# Reading a nanobody interface on XerD, one change at a time

The target is a stretch of XerD, a bacterial recombinase that works with its partner XerC to separate joined chromosomes. The sequence modelled here may be only one domain of the protein.

Target sequence: MQELKLLTENYLSYCLYRKNLNPKTIKAYSIDLNQFINFMEYSRYEINKGGVSNYLTHIHKIFKPKTIKRKIACLKAFFNYLE

The binder is a nanobody, a single antibody domain that reaches its target mainly through three loops, CDR1 to CDR3. Residues are numbered straight along the chain, not by an antibody scheme.

Starting nanobody: QVQLVESGGGLVQAGGSLRLSCAASGNLTKPYVMGWYRQTPGSQRELVATIKRNISPGAGNTNYVDSVKGRFTISGDNAKNTVYLQMSSLKPEDTAVYYCNLVQVRSSDMSLYRYWGQGTQVTVSS

This is the structural model for those sequences.
Amino acid sequence: MQELKLLTENYLSYCLYRKNLNPKTIKAYSIDLNQFINFMEYSRYEINKGGVSNYLTHIHKIFKPKTIKRKIACLKAFFNYLE
Amino acid sequence: QVQLVESGGGLVQAGGSLRLSCAASGNLTKPYVMGWYRQTPGSQRELVATIKRNISPGAGNTNYVDSVKGRFTISGDNAKNTVYLQMSSLKPEDTAVYYCNLVQVRSSDMSLYRYWGQGTQVTVSS
């Protein structure tokens, strides 16, 4: 997962300097992305449809609907940036 | 599918330089990430550097691990779908098999498709 951690740094820098997102939004994205990466790393799931589905199931057990929506939106934006 | 062919490894004296190349072939019309990893016997592959390819302008399309910053440079040649790792001020601890890696992303289901090269040996003698 070292590679995704580096790509996260790139993405957050892009959000700050090119999209002009405010610092609170950047901090929230950093938390969401790190939580995703840590989950995939500790669980040893592959980053694919099945593994990501397991992460989504995990956050649905823990977080309120509004927080889940934010985390999913953050993940989609990150993957769109990488695509 | 995507295939990667590495070249440029070899034996070099400490303080010397080498340039690794990785030529990618296959369907590469979408953005992708390329990187170099290295591995010594008995250890896991270690990320060395990454470069994001086919990107819009933005801050930082390259990244390095701390141990190689200032000594290694990753670059790309868009015309050839080729990525280079220029290694300078080489140390014996840089001795490893170096692997090229390519990642394509499918954002619709948040998945990554990984491809690896065969590896090229870099040996730095003291």

The site on the target is mostly helical. Leu4, Leu6, Leu7, Val52, Leu75, Phe79 and Leu82 give it a greasy character, while Glu3, Asn10, Asn80 and Glu83 add polar and charged points. A loop supplies Ile47 and Asn48. In the starting model, the binder's CDR3 covers much of this surface, and its Arg114 forms a salt bridge with target Glu3.

Every structure here, and every gain, loss or tie, is a computed estimate; nothing was measured in a lab. Each mutant is compared with the reference, meaning the best design so far.

## V105A/S107T

The thing to know about V105A/S107T is that it is predicted to weaken the interaction with the target. Both changes sit in CDR3. Val105 rests on target Phe79 and Leu82; Ala105 keeps Leu82 but swaps Phe79 for Glu83. Ser107 hydrogen-bonds to Asn80 and Glu83, and Thr107 makes even more hydrogen bonds, adding the backbone of Phe79. Counting bonds therefore doesn't explain the result, and the pair can't be separated. The reference stays as it was.

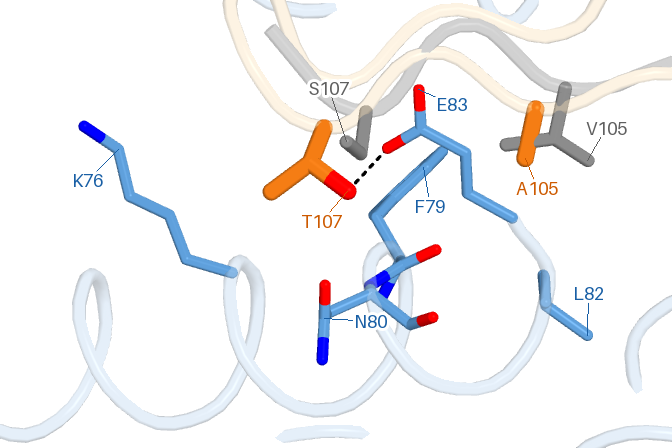
V105A/S107T, with old side chains in gray, new ones in orange and target residues Lys76, Phe79, Asn80, Leu82 and Glu83 in blue. Throughout, dashed lines are the polar contacts of just the one model drawn; the text counts only contacts that most of the models share.

## D109Q/R114I

The short version for D109Q/R114I: much worse binding expected. Asp109 lies lightly against target Asn48, Lys49 and Val52, while Arg114 holds Glu3 through a salt bridge. The mutant's model gives no trustworthy placement on the target, so its new contacts can't be read. Isoleucine has no charge to offer Glu3, which may be part of the problem, though D109Q could contribute too. Neither change is kept.

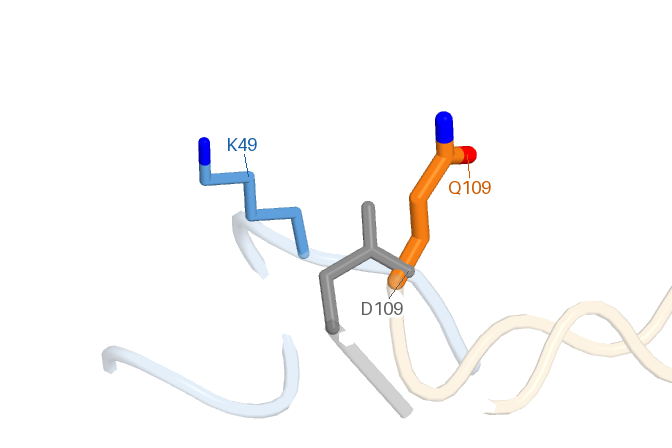
D109Q beside target Lys49.

## S107A

The grip of the S107A mutant on the target tightens, according to the model. Ser107 touches target Phe79, Asn80 and Glu83 and hydrogen-bonds to the last two. Ala107 stays against all three, and its backbone hydrogen-bonds to Glu83. Burying a hydroxyl has a cost, since it must give up water, and alanine probably avoids it. This is a single change, so the predicted gain belongs to it. S107A joins the reference.

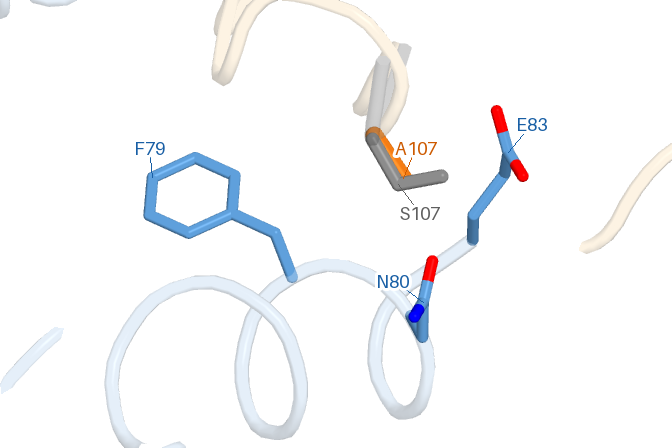
S107A with target residues Phe79, Asn80 and Glu83.

## L112F

The thing to know about L112F is that it is predicted to weaken the interaction with the target. Leu112, in CDR3, sits against target Leu4 and Ile47 and pairs with Ile47 backbone to backbone. Phe112 keeps all of that and reaches Phe79 as well. Elsewhere, though, binder Val33 loses Leu7 and the backbone of Arg45 loses a hydrogen bond to Gln2. The larger ring may fit only at its neighbors' expense in this pose. Leucine stays in the reference.

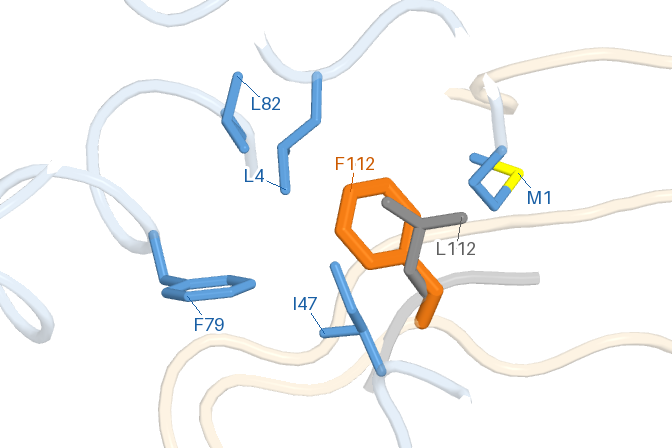
L112F with target residues Met1, Leu4, Ile47, Phe79 and Leu82.

## S111T/R114N

The short version for S111T/R114N: a much weaker binder, by prediction. Ser111 only grazes target Ile47, Asn48, Lys49 and Phe79, whereas Arg114 again has its salt bridge with Glu3. No reliable complex emerges for the mutant. Asparagine is polar but uncharged, so it can't replace that salt bridge, a plausible cause that S111T prevents us from isolating. The reference is unchanged.

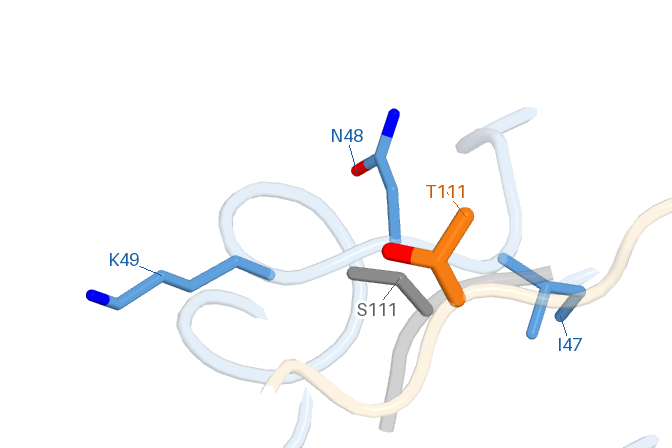
S111T with target residues Ile47, Asn48 and Lys49.

## K52G/A59G/A107Y/L112I

The grip of the K52G/A59G/A107Y/L112I mutant on the target loosens badly in the predictions. In the reference, the Lys52 side chain hydrogen-bonds to the backbone of target Tyr81, Ala59 has no lasting contact, Ala107 nestles by Phe79, Asn80 and Glu83, and Leu112 holds Leu4 and Ile47. The mutant again has no dependable pose. Tyrosine is far bulkier than alanine and may not fit at 107, but four changes at once leave the blame open. None is carried forward.

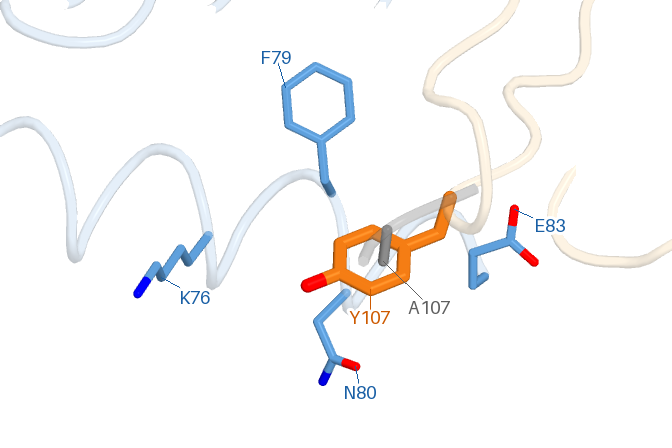
A107Y with target residues Lys76, Phe79, Asn80 and Glu83.

## P31V/K52V/N54H

The thing to know about P31V/K52V/N54H is that it is predicted to strengthen the interaction with the target. The whole binder shifts. Pro31 in CDR1 touches Glu83; Val31 instead meets Tyr81 and Leu82 and pairs with Leu82 through the backbone. In CDR2, Lys52 gives up its hydrogen bond to Tyr81, and Val52 settles on Leu6 and Asn10. Asn54 has no steady contact, and His54 only brushes Asn10.

There are losses: framework residue Leu47 leaves Leu6, and the backbone hydrogen bonds from Arg45 and Leu47 to Gln2 disappear. Valine's greasy side chains suit the leucines here, a likely but unisolated reason for the gain. All three changes enter the reference.

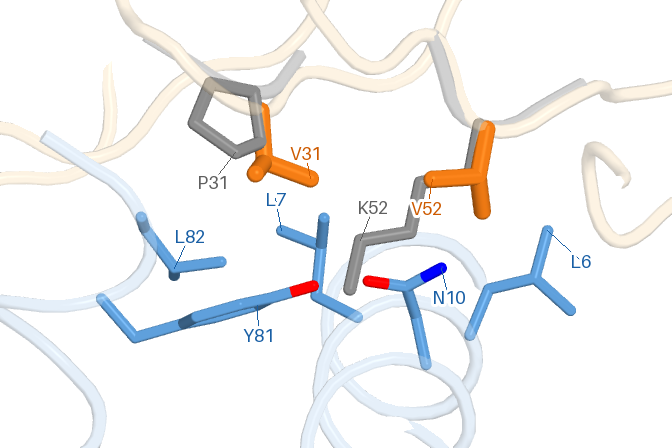
P31V and K52V, the old binder laid onto the new pose, with target residues Leu6, Leu7, Asn10, Tyr81 and Leu82.

## V33W/V52H/V105Y

The short version for V33W/V52H/V105Y: likely far worse binding. Each valine has a place in the reference: Val33 on target Glu3 and Leu7, Val52 on Leu6 and Asn10, Val105 on Phe79 and Leu82. With all three replaced, the model can't place the binder with confidence. Three larger side chains may simply crowd the interface, though which matters most is unknown. The valines remain.

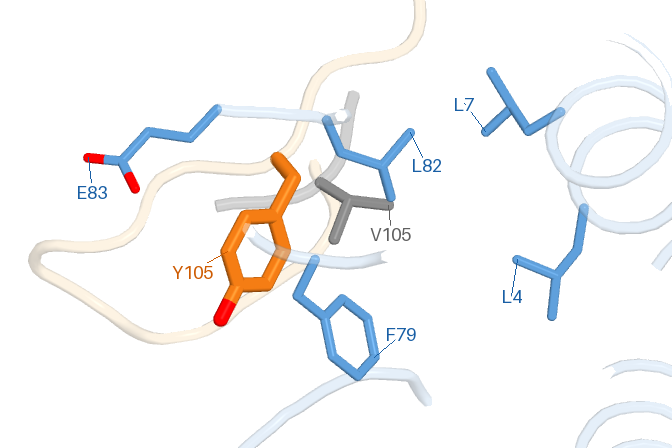
V105Y with target residues Leu4, Leu7, Phe79, Leu82 and Glu83.

## K30R/Q104R

The grip of the K30R/Q104R mutant on the target tightens, as modelled. Lys30 in CDR1 pairs with the backbone of target Leu82, and its side chain hydrogen-bonds to the backbone of Glu83. The Arg30 side chain turns to the backbones of Asn80 and Tyr81, while its own backbone pairs with both Leu82 and Glu83. Residue 104 has no steady contact before or after.

Met110 gains Leu75 and Lys76 but loses Lys49 and a backbone pairing with Asn48, and Ser108 loses its backbone hydrogen bond to Glu83. The contacts don't settle which arginine helps. Both join the reference.

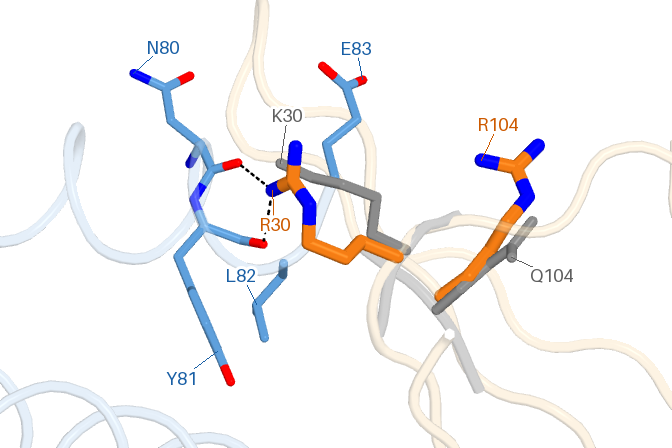
K30R/Q104R with target residues Asn80, Tyr81, Leu82 and Glu83.

## L112F on the shifted pose

The thing to know about L112F here is that it is predicted to leave the interaction with the target alone. In this reference Leu112 leans only on Ile47, keeping its backbone pairing. Phe112 preserves the pairing and spreads over Glu3, Leu4, Leu7, Ile47 and Phe79, while the Ser111 side chain gains a hydrogen bond to the backbone of Lys49. The shifted pose seems to accommodate the ring, but why the added contact brings no predicted gain is unclear. Leu112 stays for now.

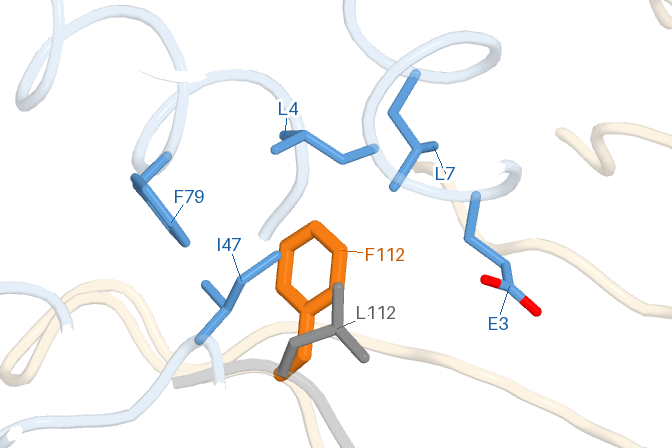
L112F with target residues Glu3, Leu4, Leu7, Ile47 and Phe79.

## T29S/P57E/V105A

The short version for T29S/P57E/V105A: likely no change. Thr29 sits on target Glu83, and Ser29 touches it and Leu82 only lightly. Pro57 has no steady contact, whereas Glu57 forms a salt bridge with Arg18. Ala105 still meets Phe79 and Leu82, and Leu112 gains Leu4 and Phe79. Small gains and losses may cancel, but the trio can't show it. The reference stands.

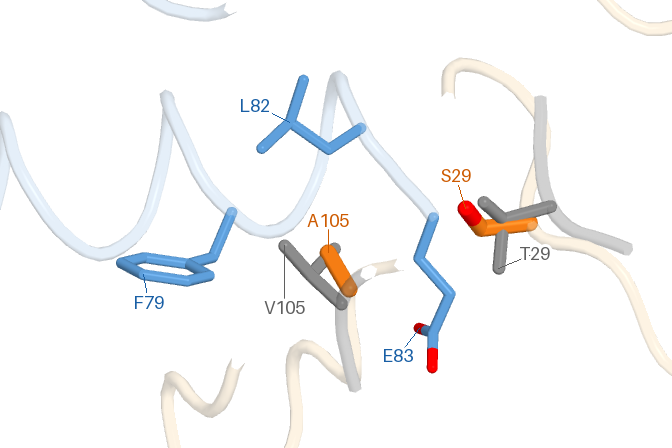
T29S and V105A with target residues Phe79, Leu82 and Glu83.

## R30L/R106N/L112I

The grip of the R30L/R106N/L112I mutant on the target loosens sharply, the model predicts. Leu30 loses every hydrogen bond Arg30 made and just skims Glu83. Val31 loses its backbone pairing with Leu82, and Ala107 loses both Asn80 and its backbone bond to Glu83. Arg106, a light contact at best, becomes an Asn106 with none. Ile112 matches Leu112's contacts. The lost hydrogen bonding around CDR1 is the likeliest cause, though three changes came together. None is kept.

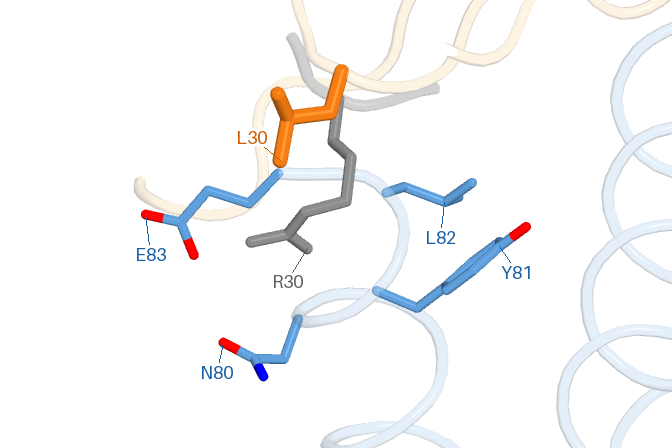
R30L with target residues Asn80, Tyr81, Leu82 and Glu83.

## T29S/L112F

The thing to know about T29S/L112F is that it is expected to leave the interaction with the target alone. Ser29 stays against Glu83 as Thr29 did. Phe112 again covers Glu3, Leu4, Leu7, Ile47 and Phe79 and keeps its backbone pairing. Binder Asn61 gains a hydrogen bond to Glu9, and Ser111 one to the backbone of Lys49. These additions earn no predicted advantage, and the contacts don't say why. The reference is unchanged.

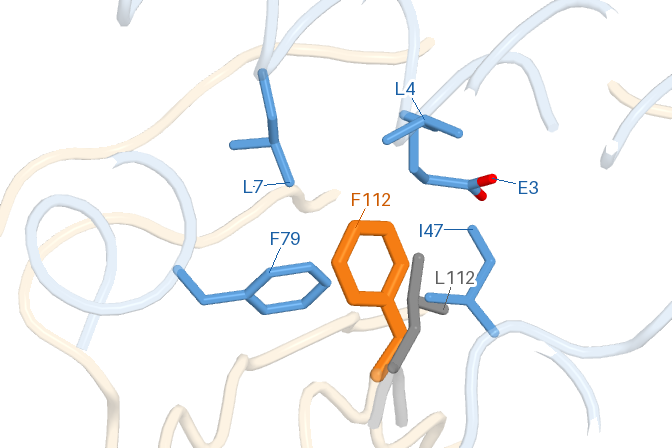
L112F, from the T29S/L112F mutant, with target residues Glu3, Leu4, Leu7, Ile47 and Phe79.

## R30S/R106T

The short version for R30S/R106T: binding probably about the same. Ser30 gives up Arg30's hydrogen bonds to the backbones of Asn80 and Tyr81, yet keeps the backbone pairing with Leu82 and Glu83 and adds a side-chain bond to Glu83's backbone. Thr106 grazes Phe79 and Glu83 just as Arg106 did. The preserved backbone pairing may matter more than the long side chain. Both arginines stay.

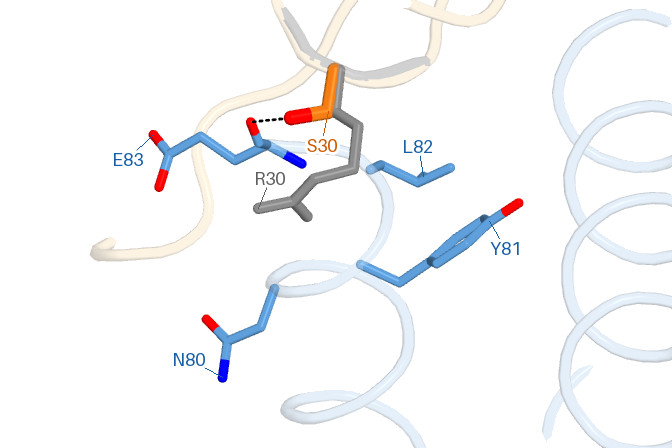
R30S with target residues Asn80, Tyr81, Leu82 and Glu83.

## P57E

The grip of the P57E mutant on the target neither tightens nor loosens in the model. Pro57, in CDR2, has no steady contact, and Glu57 forms a salt bridge with target Arg18. Opposite charges attract, but both must shed water to meet, which may cancel the benefit. Proline stays.

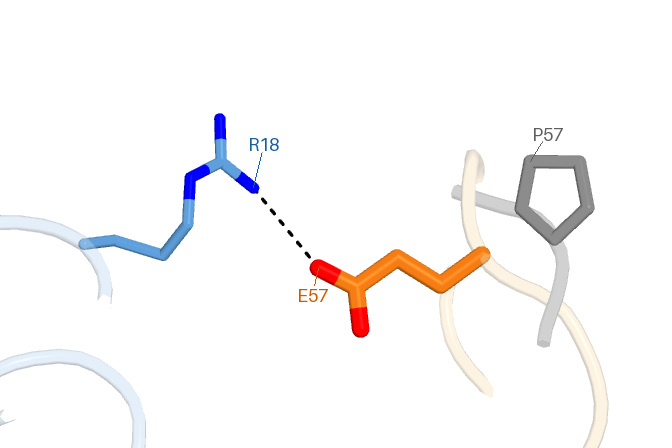
P57E with target residue Arg18.

## V105A

The thing to know about V105A is that it is predicted to leave the interaction with the target alone. Ala105 still touches Phe79 and Leu82, as Val105 does, and Leu112 picks up Leu4. Retaining both contacts with a smaller side chain probably explains the tie. Valine remains in the reference.

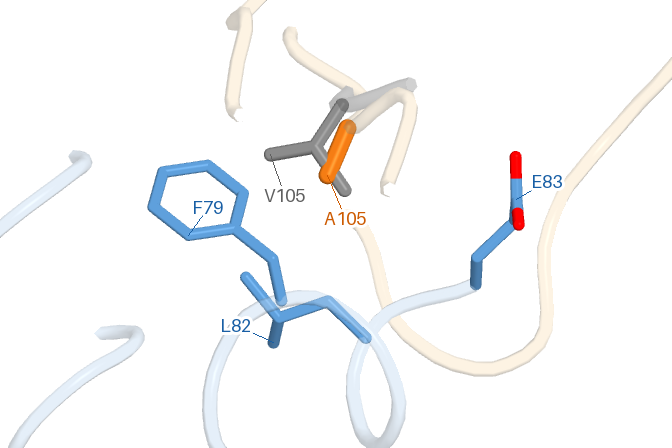
V105A with target residues Phe79, Leu82 and Glu83.

## V31P/Y32R/V105I

The short version for V31P/Y32R/V105I: binding likely much worse. Pro31 loses Tyr81, Leu82 and the backbone pairing Val31 made. Arg30 loses its own backbone pairing, and Thr29 comes off Glu83. Arg32 does gain side-chain hydrogen bonds to the backbones of Tyr81 and Leu82, and Ile105 keeps Val105's contacts. Proline's limited capacity for backbone hydrogen bonding is a plausible culprit within this trio. The reference holds.

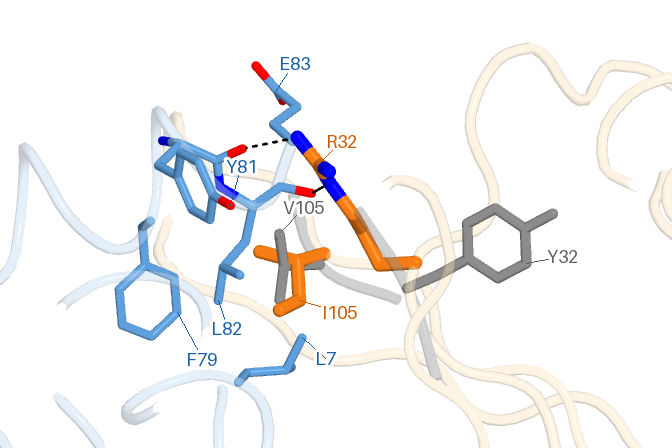
Y32R and V105I with target residues Leu7, Phe79, Tyr81, Leu82 and Glu83.

## Y32H/V103P/R106K

The grip of the Y32H/V103P/R106K mutant on the target loosens greatly, by prediction. Tyr32 and Arg106 are light contacts in the reference, on Leu7 and on Phe79 and Glu83 respectively, while Val103 sits against Glu3. The mutant yields no believable pose. Proline restricts the backbone and may disturb CDR3, but the other two changes can't be ruled out. None is adopted.

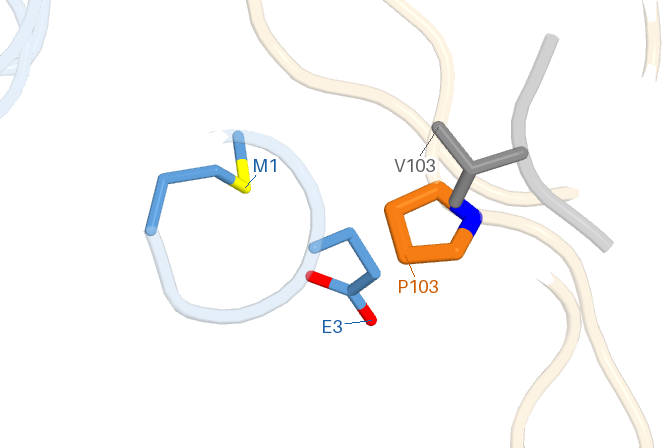
V103P, laid onto the earlier design's pose, with target residues Met1 and Glu3.

## T29S/R53M/V105A/L112F

The thing to know about T29S/R53M/V105A/L112F is that it is predicted to strengthen the interaction with the target. Ser29 keeps Glu83, and Ala105 keeps Phe79 and Leu82. Residue 53 has no steady contact as either arginine or methionine. Phe112 now spans Leu4, Leu7, Ile47, Phe79 and Leu82 with its backbone pairing intact. Val52 also gains Leu7, and Ser111 bonds to the backbone of Lys49.

The broad aromatic contact may help, but L112F alone was a predicted tie on this same reference, so the gain belongs to the set. All four changes are adopted.

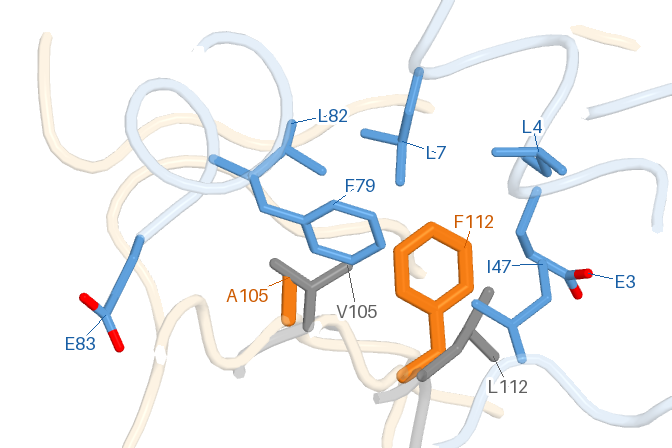
V105A and L112F with target residues Glu3, Leu4, Leu7, Ile47, Phe79, Leu82 and Glu83.

## The best design

This last mutant is the overall best, predicted to bind far better than the starting nanobody.

Best design: QVQLVESGGGLVQAGGSLRLSCAASGNLSRVYVMGWYRQTPGSQRELVATIVMHISPGAGNTNYVDSVKGRFTISGDNAKNTVYLQMSSLKPEDTAVYYCNLVRARASDMSFYRYWGQGTQVTVSS

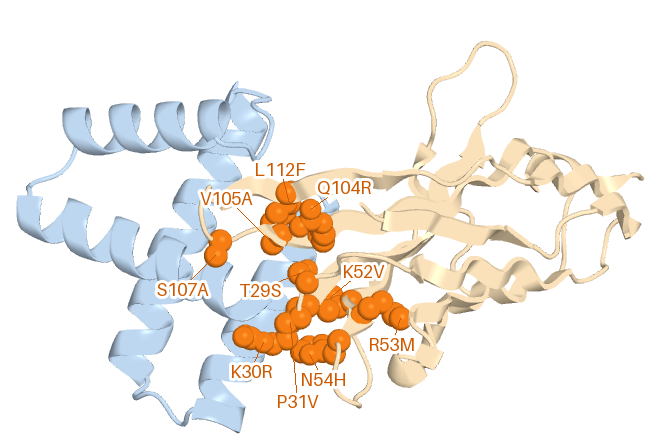
The whole complex, with the target in pale blue, the binder in pale orange and the side chains that differ from the start as orange spheres.

## What this target wants from a binder

The predictions favor a CDR1 that pairs with the target's backbone around Leu82. Valine at 31 suits this, while returning to proline appears in a much weaker mutant. At 30, arginine and serine both keep pairing and score alike in combination; leucine appears in a large predicted loss.

In CDR3, position 107 wants to be small. Alanine beats serine on its own, and threonine and tyrosine appear only in losing combinations. Position 105 accepts valine or alanine equally. Position 112 wants a greasy side chain, but phenylalanine depends on context: worse in the original pose, neutral after the shift, and part of the final gain. Arg114 is best left to face Glu3, since both mutants that removed its charge fared far worse, though each carried a second change.

Valines at 33 and 52 suit the leucine-rich helices; bulky or polar replacements there appear only in failed combinations. Met110 touches Val52, Leu75, Lys76 and Phe79 in the best design, but was never varied, so its importance is untested.

What to avoid, on this evidence, is bulk at 107, proline at 31 and perhaps 103, and trust in contact counts. A new salt bridge at 57 and extra hydrogen bonds at 107 brought no predicted gain.